Engineer: What is the target, and where is its site?

Analyst: It is a DUF982 domain-containing protein from the Rhizobium/Agrobacterium group, possibly just one domain of it. The site is mostly helical, bordered by loops. All structures and binding outcomes here are computed, not measured.

Engineer: The target sequence is: MTEIIRINLRTRWEDPVRVIAADERIDTIVGPGDALAFLVTRWRGLKGPSYKIARKSCQDALRGHVGTALSRAHFITACLDADILE

The starting antibody Fv is: VH: EVQLQQSGTVLARPGTSVKMSCKASGYTFTKYSIHWVKQRPGQGLEWIGSIYPRSGRTNYKQKFKGKAKLTAVTSASTAYMEVNSLTNEDSAVYYCTRLGPDEQSPYWGQGTLVTVSA VL: DIQMTQTTSSLSASLGDRVTIGCRASQDIFTILNWYQQKPDGAVRLLIYYSNNLQSGVPSRFSGSGSGTHFSLTISNLEQEDIGTYFCHQRVTYDITFGSGTKLEIK

In silico complex, binder last:
């Protein structure tokens, strides 16, 4: 039987997401851990439904509870709502 | 309560331009993008583009690049859309809206009817 | 470009009925699909966001489900005020697209 190994701390998205940070620099977000850190410490937009869903989705992806592609999609949607997606 | 009040009906000739407005109230205007949507009679909804009022940053569907111009005046809490080089195909109702999910009562404007005829 | 398909263009039902409206995406959009209602007078409101989340102020007889490419909106206990056209839309990119709409009439 093949052991299933969860790599939640090293989890990366297939494609990174480029965002416009508060200082106008372009940040490259490479996975749900990066995204969660950005959402918690550097987020300047409203913390509405899309933000809350992205934050939970990224947390769950790190815990192996949801797929990483879903966390990327949720993060992108939050960035679209905040108009910080490059 | 959130309200998006749009300017009135426009009767225009082909080849001219129209500029319509969308005045926002009931929320912080600079915190949400304003989206514009076109609906021709008896047809579905077509996304035109969006503007983020705080930065003035815009995004357009490819077919509307150069055709529509989105602007915003934050001191007046008003977004504008200008459609140039009008043809019969531009006859439609144009809506402004906050498209994304919102915990407050999100709203679409009532629409601006534009009729283009010779 | 992500195409959104609503194969049923109109639907006729009786008061109190349970109706289901479908929407299909041309590619995986996960659960990032919203449902809008357009009243006969043109007024539009958001009903459901992210496939199954009920928007504040929308009656609980509205519900949504689906993921990936297949989605549905269900209206239980149909009421006269539910007359209108229902649109799905996706938002996984800036290039937002809508379904063609399903017109709901009360017979």
């Amino acid at each position: 039987m093949t052991e299933i190994i969860r790599i939640n701390l090293r989890t990366r998205w297939e494609d990174p997401v480029r965002v416009i940070a508060a200082d106008e620099r372009i940040d490259t977000i490479v996975g749900p851990g990066d995204a969660l850190a950005f959402l918690v410490t550097r987020w300047r937009g409203l913390k509405g439904p899309s933000y809350k869903i992205a934050r939970k989705s990224c947390q769950d992806a790190l815990r192996g509870h949801v797929g990483t592609a879903l966390s990327r999609a949720h993060f992108i949607t939050a960035c679209l709502d905040a108009d910080i997606l490059e | 309560e959130v309200q998006l009040q749009q300017s009135g009906t426009v009767l225009a000739r082909p080849g001219t331009s129209v500029k319509m407005s969308c005045k926002a109230s009931g929320y912080t205007f600079t915190k949400y993008s304003i989206h514009w949507v076109k609906q021709r009679p008896g047809q579905g909804l077509e996304w035109i583009g969006s503007i983020y009022p705080r930065s003035g940053r815009t995004n357009y569907k490819q077919k509307f690049k150069g055709k529509a111009k989105l602007t915003a005046v934050t001191s007046a809490s008003t977004a504008y859309m200008e459609v140039n080089s009008l043809t019969n195909e531009d006859s439609a109702v144009y809506y402004c809206t906050r498209l994304g999910p919102d915990e407050q009562s999100p709203y679409w404007g009532q629409g601006t009817l534009v009729t283009v005829s010779a | 470009d992500i195409q959104m398909t609503q194969t049923t263009s109109s639907l006729s039902a009786s008061l109190g009925d349970r109706v289901t409206i479908g929407c299909r995406a041309s590619q995986d959009i996960f659960t990032i699909l919203n449902w809008y209602q357009q009243k006969p007078d043109g007024a539009v409101r958001l009903l459901i966001y992210y496939s199954n989340n009920l928007q504040s102020g929308v009656p609980s007889r509205f519900s949504g489900s689906g993921s990936g490419t297949h989605f549905s909106l269900t209206i239980s206990n149909l009421e006269q005020e539910d007359i209108g056209t229902y649109f799905c839309h996706q938002r996984v990119t800036y290039d937002i697209t809508f379904g063609s709409g399903t017109k709901l009439e009360i017979k």

Numbering is sequential along each chain. Binder residues carry HC or LC for heavy or light chain; unprefixed residues are the target's.

LC F30 rests against A69, L70 and A73, while LC R91 forms a salt bridge with D81 and a backbone hydrogen bond with T77. How would LC F30I/R91I change engagement?

Analyst: Predicted engagement weakens sharply, and no reliable pose emerges. Losing the ring, the charge or both could be responsible. The starting design remains the parent.

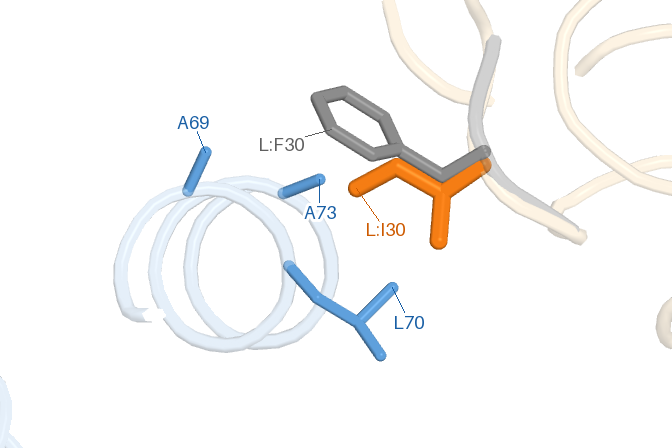
LC F30I near A69, L70 and A73, overlaid on the parent's pose, with the old side chain gray, the new one orange and target residues blue. In every panel, a dashed line is a polar contact in that particular model; a bond that most other predictions lack is treated as absent in the text.

Engineer: Does LC R91N alone, replacing that partner of D81 and T77, enhance affinity?

Analyst: No, predicted affinity is greatly diminished, with no dependable pose. Asparagine is short and neutral, so it cannot reproduce the salt bridge.

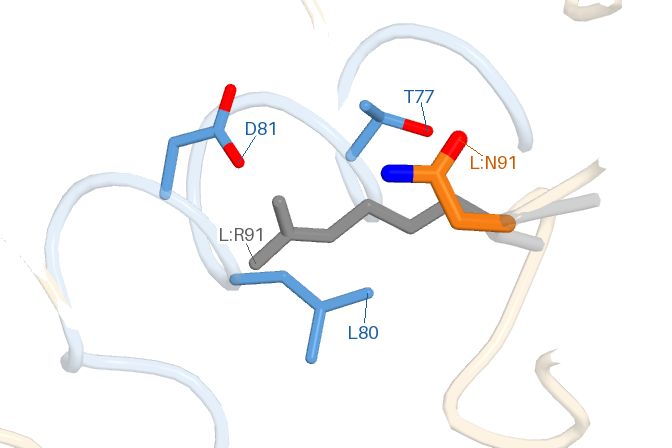
LC R91N with T77, L80 and D81.

Engineer: HC R57 pairs with D83 and hydrogen-bonds to the D83 and L85 backbone. LC Y50 lies against S50, I53, H74 and T77. I claim HC R57K/LC Y50H binds better. Agree?

Analyst: Disagree; it is predicted to bind worse. The lysine keeps only the L85 bond, the histidine only I53, and HC P101 leaves P49. Lysine lacks arginine's branched hydrogen-bonding tip and histidine covers less surface, so either could contribute.

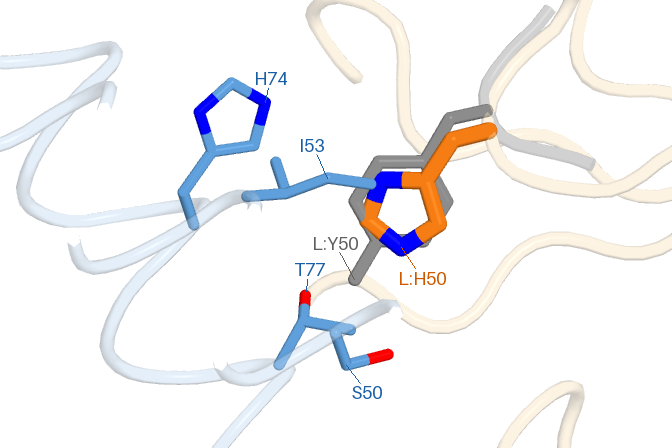
LC Y50H with S50, I53, H74 and T77.

Engineer: Would LC R91S, at the position facing D81 and T77, compromise the hold?

Analyst: Yes, severely, according to the prediction, which finds no convincing pose. Serine probably offers neither the reach nor the charge that D81 favors.

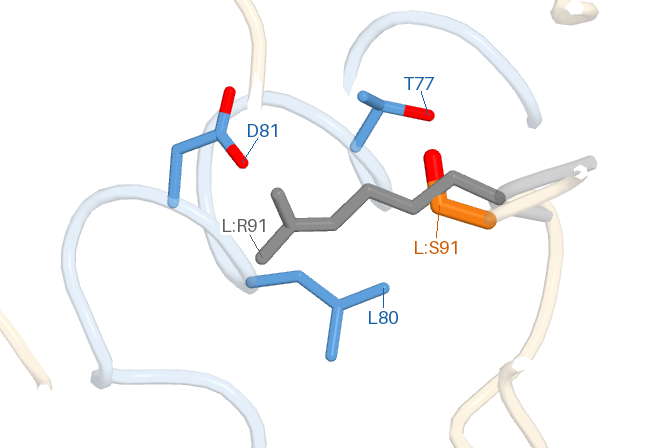
LC R91S with T77, L80 and D81.

Engineer: HC S55 grazes D83, and LC I32 packs against A73, H74 and T77. Is HC S55D/LC I32Q expected to increase affinity?

Analyst: No, a decrease is expected. The glutamine trades packing for a hydrogen bond to T77, and the aspartate sits near the similarly charged E24; both are plausible costs. HC R57 gains I20 but loses its L85 bond, and HC P101 loses P49.

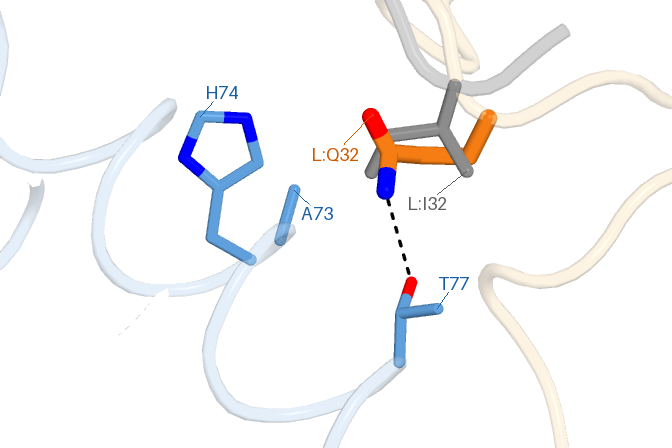
LC I32Q with A73, H74 and T77.

Engineer: Classify LC F30H, which changes the ring lying on A69, L70 and A73.

Analyst: Affinity-reducing, as modelled. Histidine retains A69 and L70 but not A73, and HC P101 again loses P49. This nonpolar patch seems to prefer the larger, more hydrophobic ring.

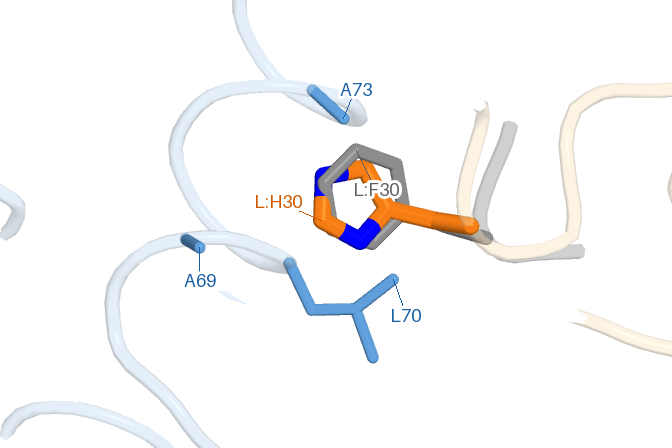
LC F30H with A69, L70 and A73.

Engineer: LC T31 only brushes H74. How would LC T31N change engagement?

Analyst: It strengthens predicted engagement. Asparagine hydrogen-bonds to H74, probably because its amide reaches farther than threonine's hydroxyl. This variant becomes the parent.

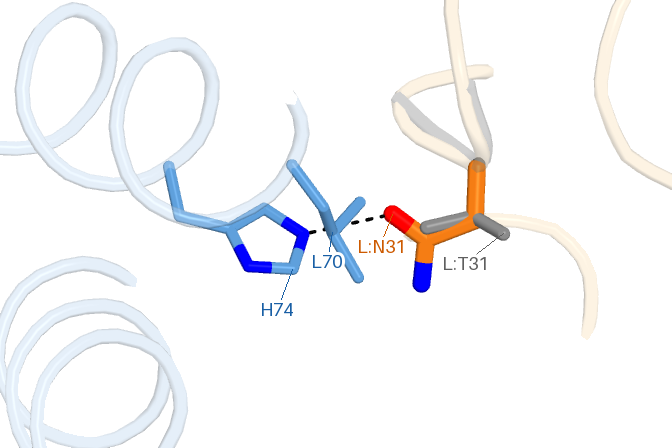
LC T31N with L70 and H74.

Engineer: LC R91 still pairs with D81 in this parent. Does LC R91L enhance affinity?

Analyst: No, computed affinity drops steeply. Leucine merely skims T77, while the HC K31 contact with L46 and the LC N31 bond to H74 disappear. New contacts from HC E103, LC F30 and LC I32 apparently cannot make up for the missing salt bridge.

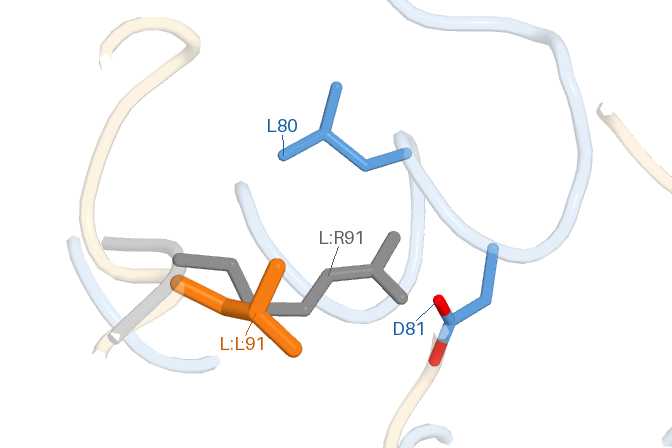
LC R91L with L80 and D81.

Engineer: HC P101 now lightly touches P49, S50 and D81, and LC Y94 packs against L80 and L85. I claim HC P101V/LC Y94G binds better. Agree?

Analyst: Agree, it is predicted to bind better. Valine settles against P49, while glycine scarcely reaches L80. Better nonpolar packing or a more accommodating loop might explain it, but neither mutation can be credited separately. Both join LC T31N in the parent.

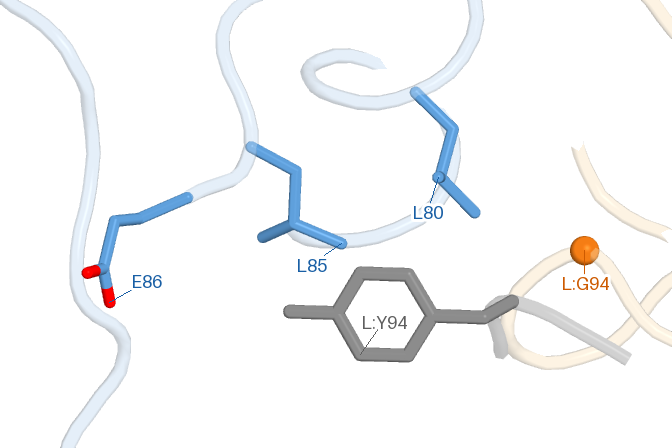
LC Y94G with L80, L85 and E86.

Engineer: HC Y52 rests on D83, and LC R91 bridges to D81. Would HC Y52E/LC R91Q compromise the hold?

Analyst: Yes, the modelled hold is far weaker. Glutamine hydrogen-bonds to D81 without balancing its charge, and glutamate places a negative charge against D83. Both probably hurt, despite new contacts from HC S33 to D83 and LC Y50 to T77.

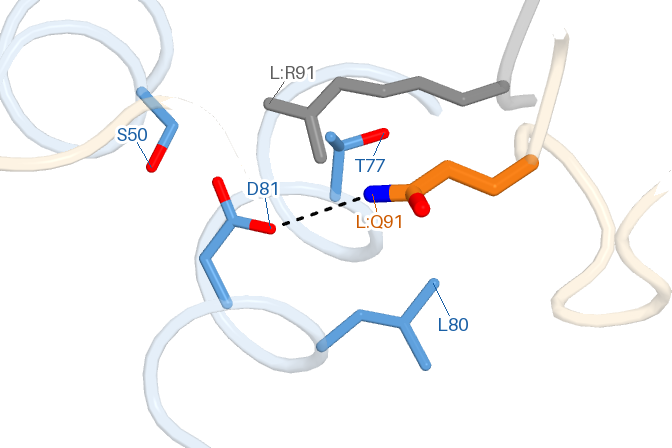
LC R91Q with S50, T77, L80 and D81.

Engineer: In the parent, LC Y50 covers I53 and H74. Is LC Y50N expected to increase affinity?

Analyst: No, a large decrease is expected, and no credible pose is found. A small amide likely cannot span these residues as the ring does.

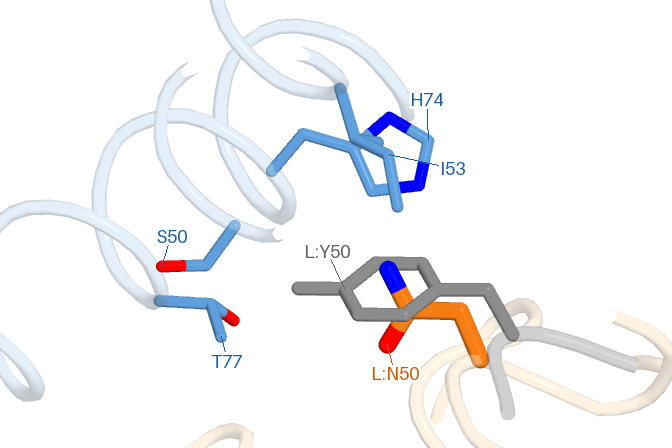
LC Y50N with S50, I53, H74 and T77.

Engineer: HC S55 now hydrogen-bonds to D83, and the framework residue LC Y49 sits against P49. Classify HC S55D/LC Y49F.

Analyst: Affinity-reducing in the prediction. Phenylalanine keeps P49, but the aspartate has no stable contact, and HC R57 loses its D83 salt bridge. HC S33 gains bonds to D83 and HC R54 pairs with E24, yet these don't compensate. Added acid near D83 is a suspect, though the lost tyrosine hydroxyl may matter too.

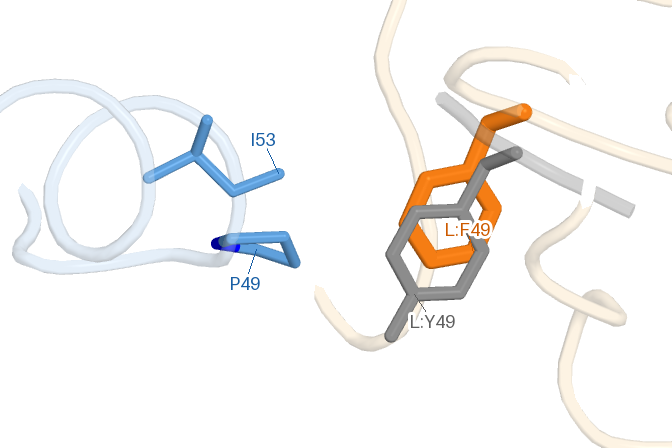
LC Y49F with P49 and I53.

Engineer: How would LC Y50I, replacing the ring on I53 and H74, change engagement?

Analyst: Predicted engagement is much weaker. Isoleucine holds I53 but loses H74, although HC S33 gains a bond to D83. Hydrophobicity alone seems insufficient; tyrosine's length and flat face probably count.

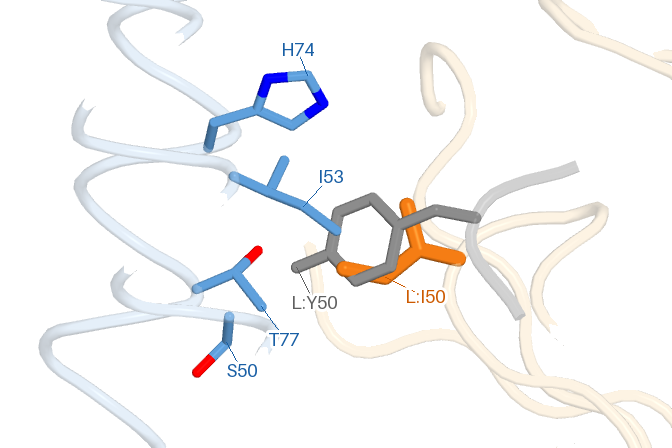
LC Y50I with S50, I53, H74 and T77.

Engineer: Does HC Y52L, changing the side chain that lies on D83, enhance affinity?

Analyst: No, predicted affinity is diminished. Leucine still packs against D83, so the contacts don't explain the loss.

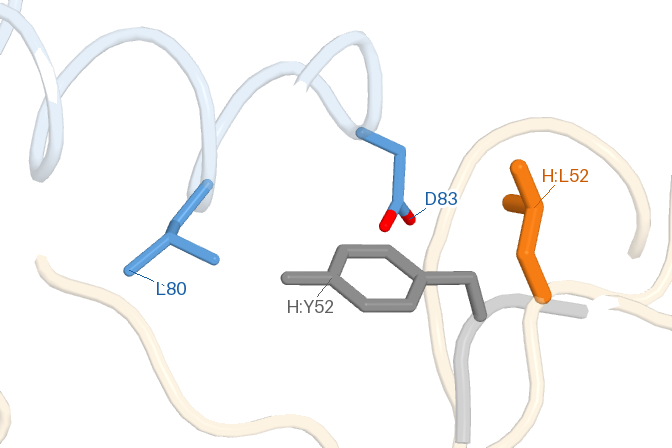
HC Y52L with L80 and D83.

Engineer: HC K31 leans on L46, and HC S55 bonds to D83. I claim HC K31S/S55N binds better. Agree?

Analyst: Disagree; it is expected to bind worse. Neither replacement keeps a lasting contact, though HC E103 gains P49. Serine may be too short for L46, and asparagine may fit poorly beside D83. The parent stays.

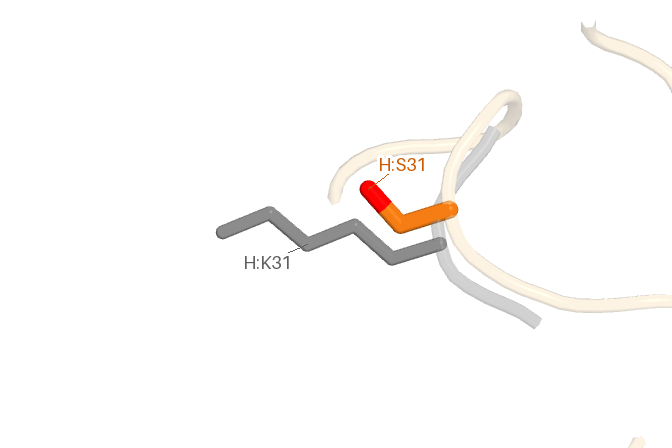
HC K31S with the parent overlaid on the variant's pose, and no target residue close enough to draw.

Engineer: Which design is best overall?

Analyst: The one carrying HC P101V and LC T31N/Y94G. It is predicted to bind far better than the start, with moderate confidence in its interface. Its sequence is: VH: EVQLQQSGTVLARPGTSVKMSCKASGYTFTKYSIHWVKQRPGQGLEWIGSIYPRSGRTNYKQKFKGKAKLTAVTSASTAYMEVNSLTNEDSAVYYCTRLGVDEQSPYWGQGTLVTVSA VL: DIQMTQTTSSLSASLGDRVTIGCRASQDIFNILNWYQQKPDGAVRLLIYYSNNLQSGVPSRFSGSGSGTHFSLTISNLEQEDIGTYFCHQRVTGDITFGSGTKLEIK

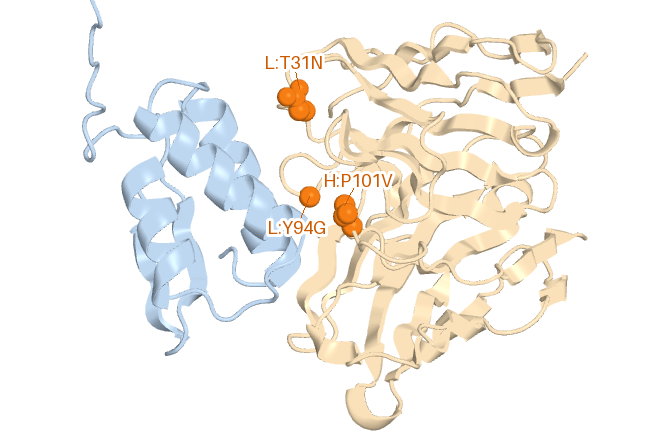
The whole final complex, with the target pale blue, the binder pale orange and side chains that differ from the start as orange spheres.

Engineer: What does this target want from a binder?

Analyst: The predictions favor arginine at LC 91 against D81 and tyrosine at LC 50 across I53 and H74. They favor nonpolar cover from LC F30 and LC I32 over the helix bearing A69, L70, A73 and H74. Around D83, the best design keeps HC Y52, HC S55 and HC R57, while HC K31 and HC Y32 meet L46, and LC Y49 and HC V101 meet P49.

Asparagine is favored at LC 31, although its H74 bond is not evident in the final model. Valine at HC 101 and glycine at LC 94 are supported only as a pair. The predictions argue against neutral residues at LC 91, smaller replacements for the aromatics at LC 30, LC 50 and HC 52, and, more tentatively, acidic side chains near D83 or E24.